# Designing a minibinder for an Actinomycetes DUF4180 protein

How does a small protein grip a surface where greasy side chains and exposed backbone lie right beside charged groups? This site on a DUF4180 domain-containing protein from Actinomycetes poses that problem: a binder must cover the nonpolar patches without leaving their polar neighbours short of water or partners.

The target's sequence is: MSVFVNSQALRSVQDAIDLIGDASYWHQASWVAVRVEDLPAEFFVLSSGVAGEIVQKFAQYGMGLAVVGDVSSYEVSSTPFRDWVRESNRGWQLWFVADVEALEQKRRETGR

The starting minibinder, 76 residues long, is: NDRDEDGELVPIIMRVKDEDAEVLAEEPFEAPLSEAYEVARRKAYRVARRLGLRLEDFDVLLRVGDGVIPVGIPPQ

The predicted pose of the binder on its target:
Amino acid sequence: MSVFVNSQALRSVQDAIDLIGDASYWHQASWVAVRVEDLPAEFFVLSSGVAGEIVQKFAQYGMGLAVVGDVSSYEVSSTPFRDWVRESNRGWQLWFVADVEALEQKRRETGR
Amino acid sequence: NDRDEDGELVPIIMRVKDEDAEVLAEEPFEAPLSEAYEVARRKAYRVARRLGLRLEDFDVLLRVGDGVIPVGIPPQ
Repeated sequence: MSVFVNSQALRSVQDAIDLIGDASYWHQASWVAVRVEDLPAEFFVLSSGVAGEIVQKFAQYGMGLAVVGDVSSYEVSSTPFRDWVRESNRGWQLWFVADVEALEQKRRETGR
Repeated sequence: NDRDEDGELVPIIMRVKDEDAEVLAEEPFEAPLSEAYEVARRKAYRVARRLGLRLEDFDVLLRVGDGVIPVGIPPQ
């Protein structure tokens, strides 16, 4: 059970679906790490629906998603986004972490 | 039995929150995970209309097992 660290820009929900498939089938991963700058800008605008569609796909396929990097500017400017980050980090499906090392530590602490 | 794969019903809790993250409504339901987002969008619209909420005045989160899925509600 490993982490796949994504290095490609994700431009769409379909790119996320393809990434899930690749991580699962070729890498046997249970978590995918995606950098903030590799996600489409609409991911960070909750009313766009992009985050919900992507996160639903990860949940549907049992794949953890780690958003890696600094999201503090989005949290300051959007109460719904800040609330979502807080609630997500209390769970086991989607985490917002500073870097991949922090992701590995959180996985060890939670057994996920 | 035709729901054994992608049609399995899962328990979901939809929470409607105001701009201060206070819960205005909480509605449990069941749906296939693949349909959870679309079902939630329809339910959220009905809740907003019932409570007299404007679309910009609330947000919607779904709790599904370990996950929290945000629901995008486009402006009307």

All the structures and effects on binding described here come from computer prediction, not from laboratory experiments. Each round edits the template, meaning the best design so far, and is compared with it. Edited residues always belong to the binder, and the partners they touch belong to the target.

## The sheet and helix of the binder

What happens when Leu61 to Arg is paired with Val68 to Met? Both original residues, on neighbouring strands, rest against the target's Trp84. Val68 also hydrogen-bonds to it through the backbone and touches Glu87.

The pair is predicted to be strongly deleterious, and no reliable bound arrangement emerges. A charge and a longer side chain may suit the tryptophan's surroundings poorly, though their effects cannot be separated.

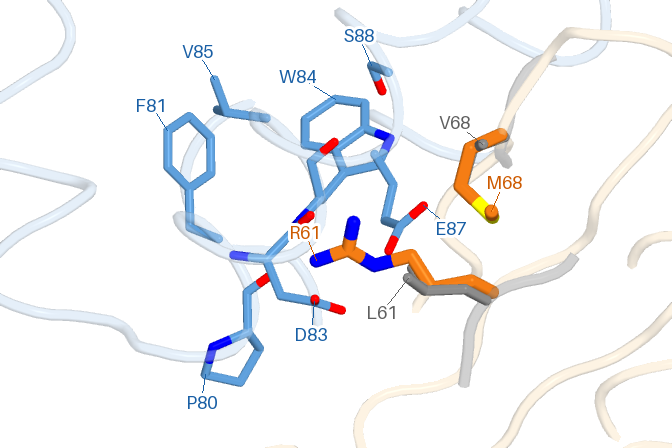
Leu61 to Arg and Val68 to Met are overlaid on the template's pose near target Trp84 and Glu87, with old side chains gray, new ones orange and target residues blue. These views use one predicted model apiece and draw its polar contacts as dashes; a bond that most other predictions lack is treated as absent in the text.

How does the binder fare with Lys17 to Asn, Tyr37 to Thr and Gly72 to Leu? Lys17, on the first strand, forms salt bridges with target Asp83 and Glu87. Tyr37, on the helix, lies over Gly52 and Glu53 and hydrogen-bonds with Gly49 and Gln56, while the loop residue Gly72 grazes Leu46, Ser47 and Gly49.

This variant is expected to be a weaker binder. Its placement is too uncertain to explain why, although losing charge pairing and an aromatic surface could both contribute.

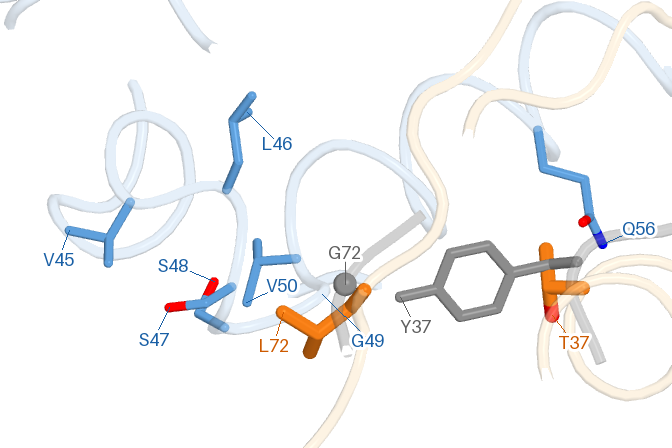
Tyr37 to Thr and Gly72 to Leu are overlaid on the template's pose beside target Leu46, Ser47, Gly49 and Gln56.

What does Asp59 to Tyr do? The aspartate, on the third strand, sits against the target's Pro80.

The edit is predicted to be highly beneficial, and the variant becomes the template. Tyr59 touches both Pro80 and Asp83 and hydrogen-bonds to the latter. The binder's Glu19 gains a backbone hydrogen bond to Thr79, while its Ala21 leaves Asp83. The ring probably covers the proline better, and it offers a hydrogen-bond donor to an acidic patch where there was a like charge.

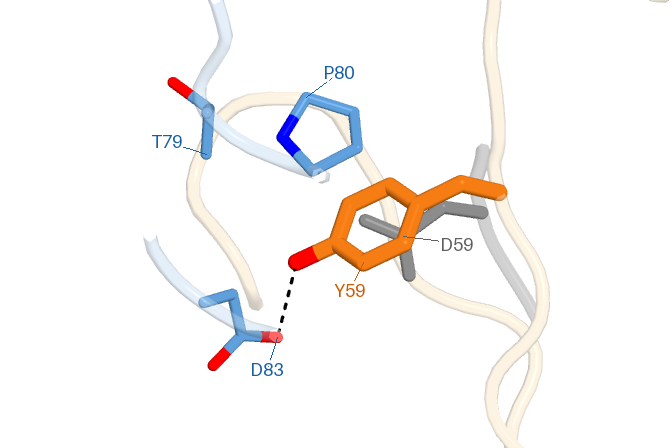
Asp59 to Tyr is shown with target Thr79, Pro80 and Asp83.

What follows from Lys17 to Leu, Glu19 to Lys and Tyr59 to Glu? In this template Lys17 pairs with target Asp83 and lies near the like-charged Arg86. Glu19 bonds to Thr79 from a loop, and Tyr59 engages Pro80 and Asp83.

Together they are predicted to be very harmful. Leu17 has no stable partner, Lys19 only brushes Thr79 and Pro80, and Glu59 lies against Leu46 and Pro80. A likely cause is that Asp83 loses both its salt bridge and its bond to the tyrosine.

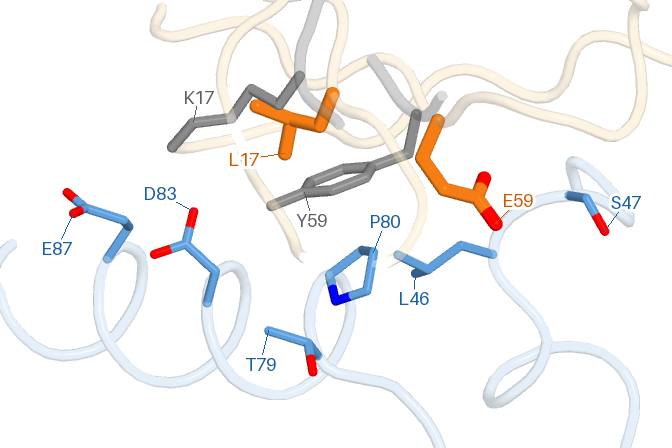
Tyr59 to Glu and Lys17 to Leu appear with target Leu46, Pro80, Asp83 and Glu87.

Does Glu35 to His matter? This helix position has no lasting contact with the target.

The edit is predicted to be neutral and is not kept. His35 finds no partner either, which probably explains the result, even though the binder's Tyr37 loses its hydrogen bond to Gly49.

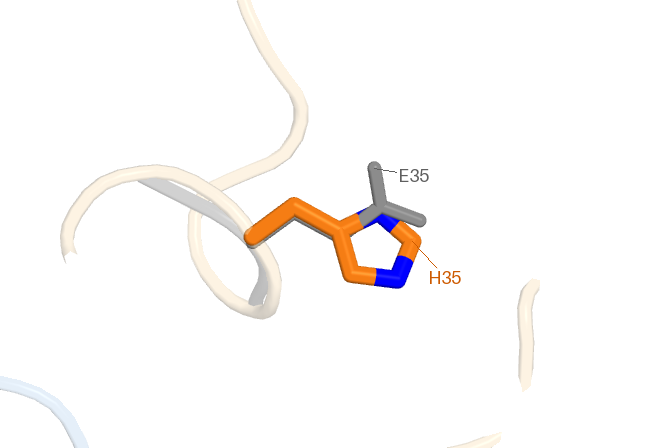
Glu35 to His is shown with no target residue close enough to draw.

What about Tyr59 to Ile with Leu61 to Lys? These third-strand residues cover the target's Pro80, Asp83 and Trp84.

A much weaker binder is expected, with no dependable pose. Isoleucine cannot supply the tyrosine's hydrogen bond, and lysine brings charge to a nonpolar contact, so either could be responsible.

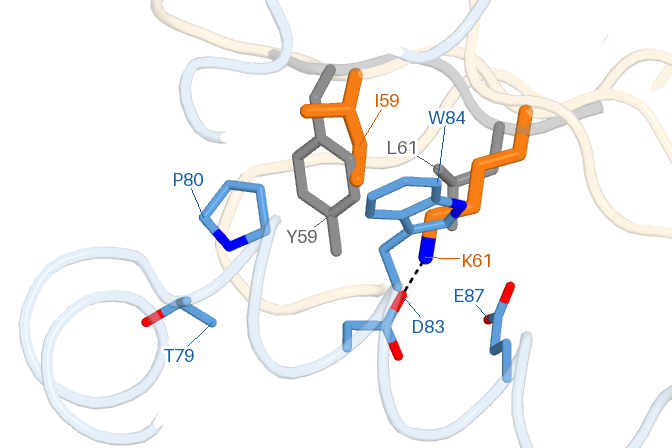
Tyr59 to Ile and Leu61 to Lys are drawn with target Pro80, Asp83 and Trp84.

## The amino terminus and the third and fourth strands

How does Asn1 to Asp affect the design? The binder's first residue makes only glancing contact with target Tyr61.

The added charge is predicted to be harmless but brings no gain, so the template stays. Asp1 has no settled contact, and there was apparently little to lose.

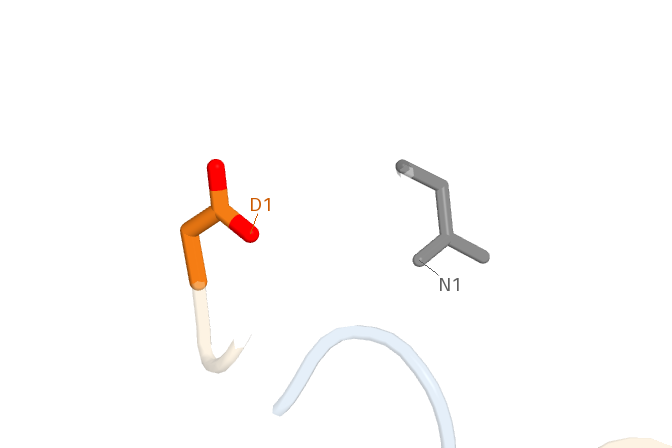
Asn1 to Asp is shown with the old binder overlaid on the new pose and no target residue within drawing range.

What comes of Arg63 to His, Val68 to Leu and Pro70 to Asn? Arg63 forms a salt bridge with target Glu87, and Val68 meets Trp84 and Glu87. Pro70 nestles among Leu46, Ala51, Gly52 and Trp84.

The combination is predicted to be deleterious. His63 hardly reaches Glu87, Leu68 moves to Gln93, and Asn70 touches Val55 and bonds to the backbone of Gly52. The binder's Glu19 and Tyr37 also lose their hydrogen bonds. The new contacts seem not to repay the lost salt bridge and the looser fit around Trp84.

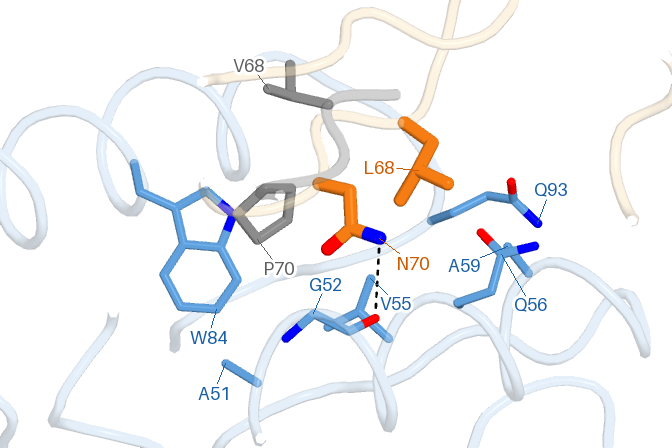
Pro70 to Asn and Val68 to Leu appear near target Gly52, Val55, Trp84 and Gln93, with the old binder overlaid on the new pose.

What is the effect of Tyr59 to Gly alone? The tyrosine lies against target Pro80 and Asp83 and hydrogen-bonds to the acid.

This edit is predicted to be severely harmful. Gly59 scarcely reaches Pro80, and new contacts from the binder's Lys17 and Ala21 to Asp83 do not compensate. The single edit points to the value of the tyrosine side chain, although glycine may also loosen the strand.

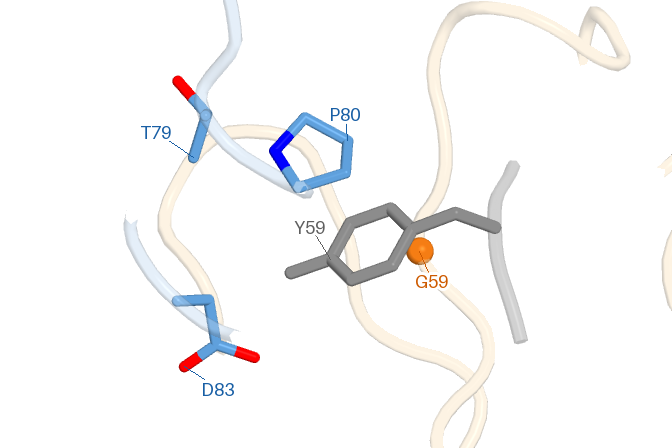
Tyr59 to Gly is shown beside target Thr79, Pro80 and Asp83.

How is Ile69 to Thr received? The isoleucine, on the fourth strand, leans on Gly52 and Gln56 in a target helix.

The variant is expected to be a weaker binder. Thr69 keeps Gly52 but touches Val55 in place of Gln56, and the binder's Tyr37 trades its backbone bond to Gln56 for simple contact. A smaller, more polar side chain probably covers this helix face less well.

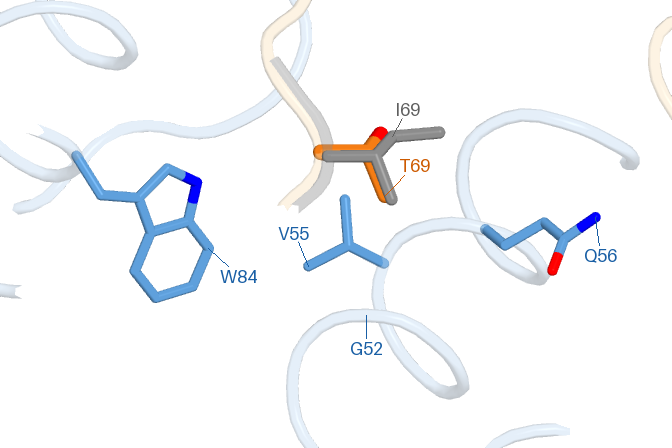
Ile69 to Thr is drawn with target Gly52, Val55, Gln56 and Trp84.

## The helix and the loops around the sheet

What do Glu19 to Tyr and Tyr37 to Trp do together? Glu19 bonds through its backbone to target Thr79. Tyr37 covers Gly52 and Glu53 and bonds to Gly49 and Gln56.

The pair is predicted to be neutral, leaving the template unchanged. Tyr19 rests on Pro80, and Trp37 lies along Glu53 and Gln56, keeping the backbone bond to Gln56. These contacts may offset the lost bonds to Thr79 and Gly49.

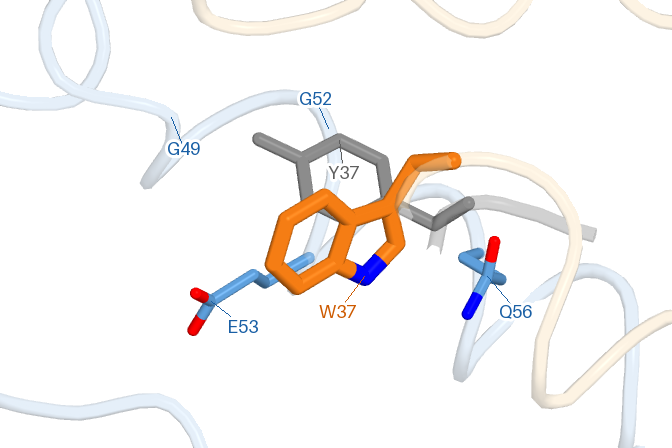
Tyr37 to Trp appears with target Gly49, Gly52, Glu53 and Gln56.

Does Asp57 to Glu make a difference? This loop residue has no regular partner on the target.

The variant is expected to be neither a stronger nor a weaker binder and is set aside. Glu57 keeps the charge and also stays clear of the target, so the interface probably sees little change.

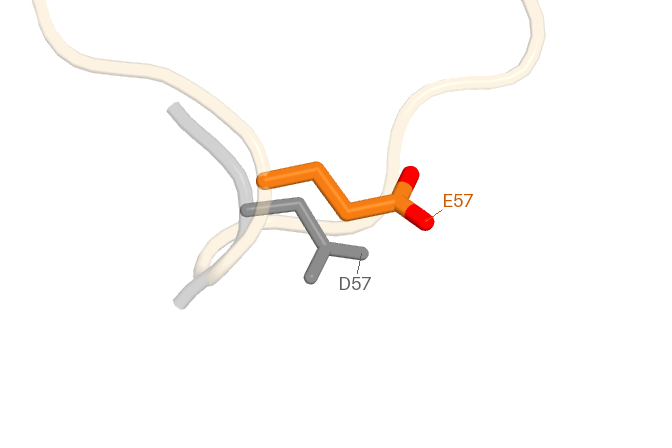
Asp57 to Glu is shown without target residues, as none lies near enough.

What results from Tyr37 to Ile, Leu61 to Ile and Gly72 to Ile? Tyr37 meets the target's Gly49, Gly52, Glu53 and Gln56, Leu61 contacts Trp84, and Gly72 skims Leu46, Ser47 and Gly49.

The set is predicted to be strongly deleterious. Ile37 touches Gly52 and Gln56, and Ile72 presses against Leu46 and Ser47, but Ile61 loses hold of Trp84. Shape may matter as much as greasiness, since isoleucine branches close to the backbone, but no one edit can be blamed.

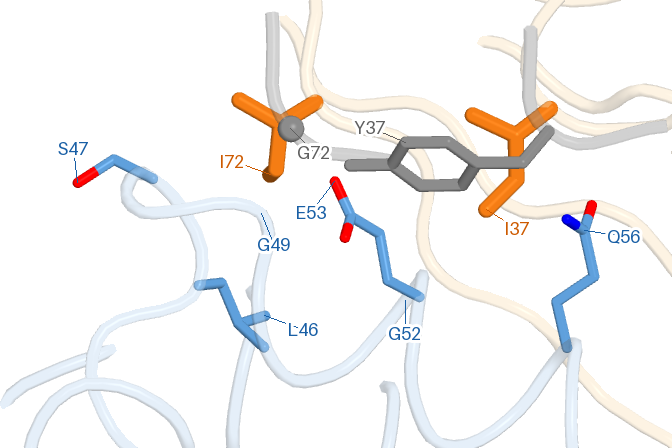
Tyr37 to Ile and Gly72 to Ile are drawn near target Leu46, Ser47, Gly52 and Gln56.

How do Glu19 to Met, Tyr37 to Phe and Asp66 to Gly combine? Glu19 bonds to target Thr79, and Tyr37 bonds to Gly49 and Gln56 while covering Gly52 and Glu53. Asp66, in a loop, touches Trp92, pairs with its backbone and forms a salt bridge with Arg112.

The edits are predicted to be helpful, and all three enter the template. Met19 keeps the Thr79 bond and adds contact with Pro80, and Phe37 covers Gly52, Glu53 and Gln56. Gly66 gives up the salt bridge but pairs with the backbones of both Trp92 and Gln93. Added nonpolar contact and a more adaptable turn may outweigh the lost polar bonds, though the credit cannot be divided.

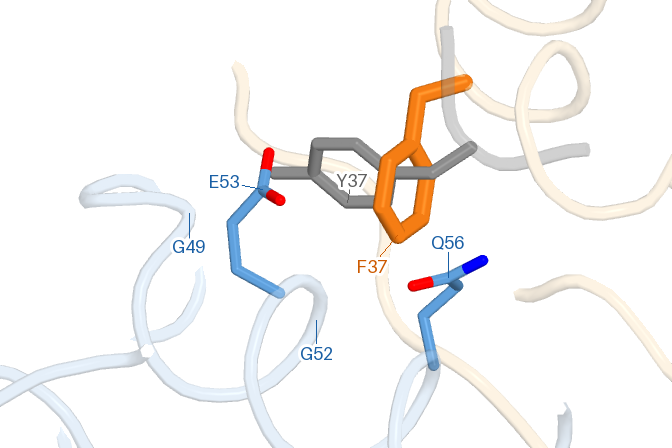
Tyr37 to Phe is shown against target Gly49, Gly52, Glu53 and Gln56.

## The rim of the interface

What does Asp2 to Arg bring? The aspartate, in the binder's amino-terminal loop, makes no consistent target contact.

Reversing the charge is predicted to be neutral, and the template is unchanged. Arg2 is likewise unengaged, which is the likely reason.

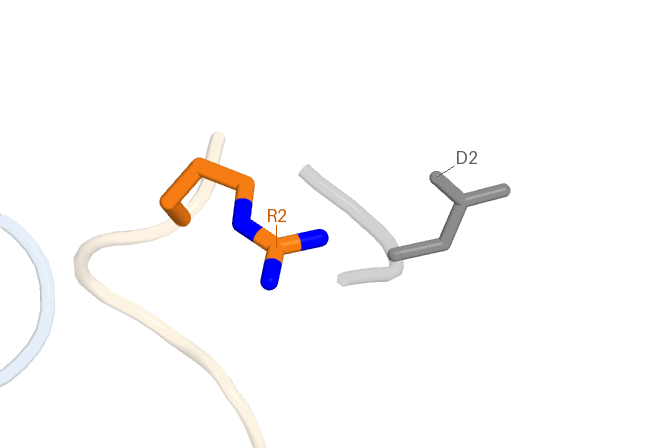
Asp2 to Arg appears with the old binder overlaid on the new pose and no target residue near enough to draw.

Where do Met19 to Asn and Gly72 to Gln lead? Met19 engages target Thr79 and Pro80, while Gly72 lightly meets Leu46, Ser47 and Gly49.

A far weaker binder is expected. Asn19 only brushes Arg82. Gln72 touches Gly49 and bonds to the backbone of Ser47, but the binder's Ile73 loses its own backbone pairing with Ser47. The cost could come from uncovering Pro80, from displacing the loop beside Ser47, or from both.

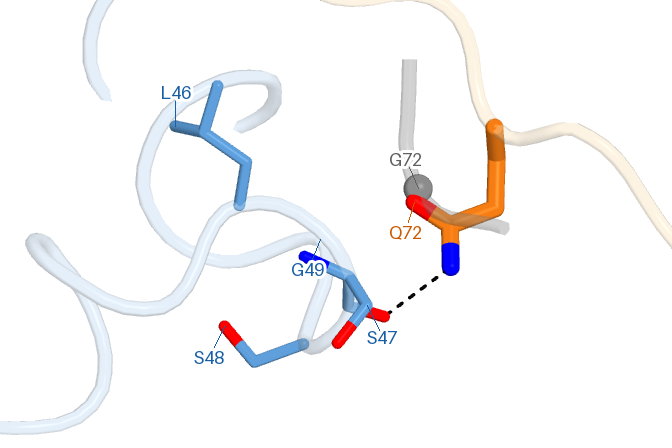
Gly72 to Gln is drawn with target Leu46, Ser47, Ser48 and Gly49.

What happens when Asp2 to Arg accompanies Asp4 to Tyr? Neither aspartate holds a steady contact with the target.

The pair is predicted to be beneficial, and both edits are kept. Tyr4 lies against the target's Ala59 and Gln60 and hydrogen-bonds to Gln60 through its backbone. Arg2 just grazes Ala59 and Gly62, while the binder's Arg3 now meets Tyr61. Since Asp2 to Arg alone is predicted to be neutral, Tyr4 probably drives the gain by anchoring the tail, though the two may cooperate.

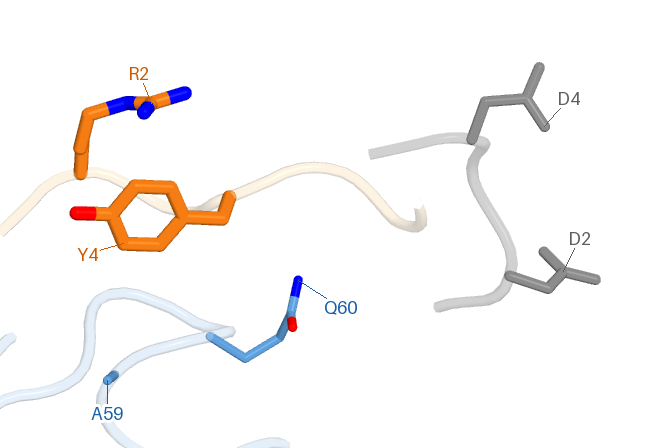
Asp4 to Tyr and Asp2 to Arg appear beside target Ala59 and Gln60, with the old binder overlaid on the new pose.

## The whole interface

The best design of the series is: NRRYEDGELVPIIMRVKDMDAEVLAEEPFEAPLSEAFEVARRKAYRVARRLGLRLEDFYVLLRVGGGVIPVGIPPQ

It carries Asp2 to Arg, Asp4 to Tyr, Glu19 to Met, Tyr37 to Phe, Asp59 to Tyr and Asp66 to Gly. Its interface is modelled with confidence, and it is expected to be a much stronger binder than the start.

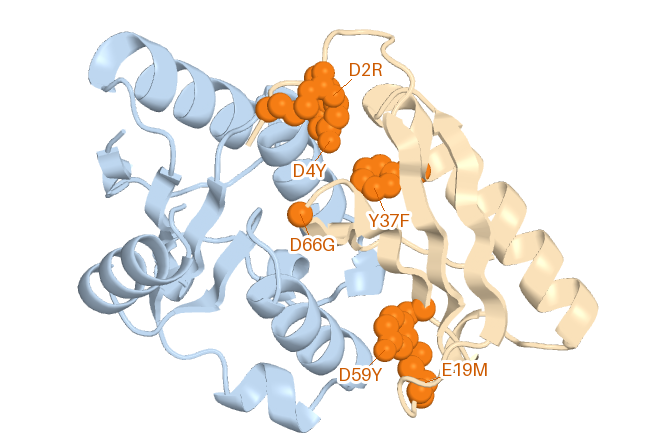
The final complex shows the target in pale blue and the binder in pale orange, with side chains that differ from the start as orange spheres.

What does this target want from a binder? Most clearly, the predictions favor tyrosine at binder position 59, covering target Pro80 and bonding to Asp83. They also prefer isoleucine to threonine at position 69 and support a tyrosine at position 4 against target Ala59 and Gln60.

The remaining evidence comes from combined edits and is less certain. The favored designs have an aromatic ring at binder position 37, methionine at 19 and glycine at 66. They keep Leu61, Val68 and Pro70 as a nonpolar cluster around target Trp84, with Lys17 and Arg63 facing the target's acidic Asp83 and Glu87.

The predictions disfavor variants that remove the ring at binder position 37 or 59, put a charge or isoleucine at 61, or enlarge Gly72. Single edits with little or no target contact, at positions 1, 2, 35 and 57, make little predicted difference. Overall, the predictions favor well-fitted nonpolar cover, bordered by backbone hydrogen bonds and partners for the target's acids.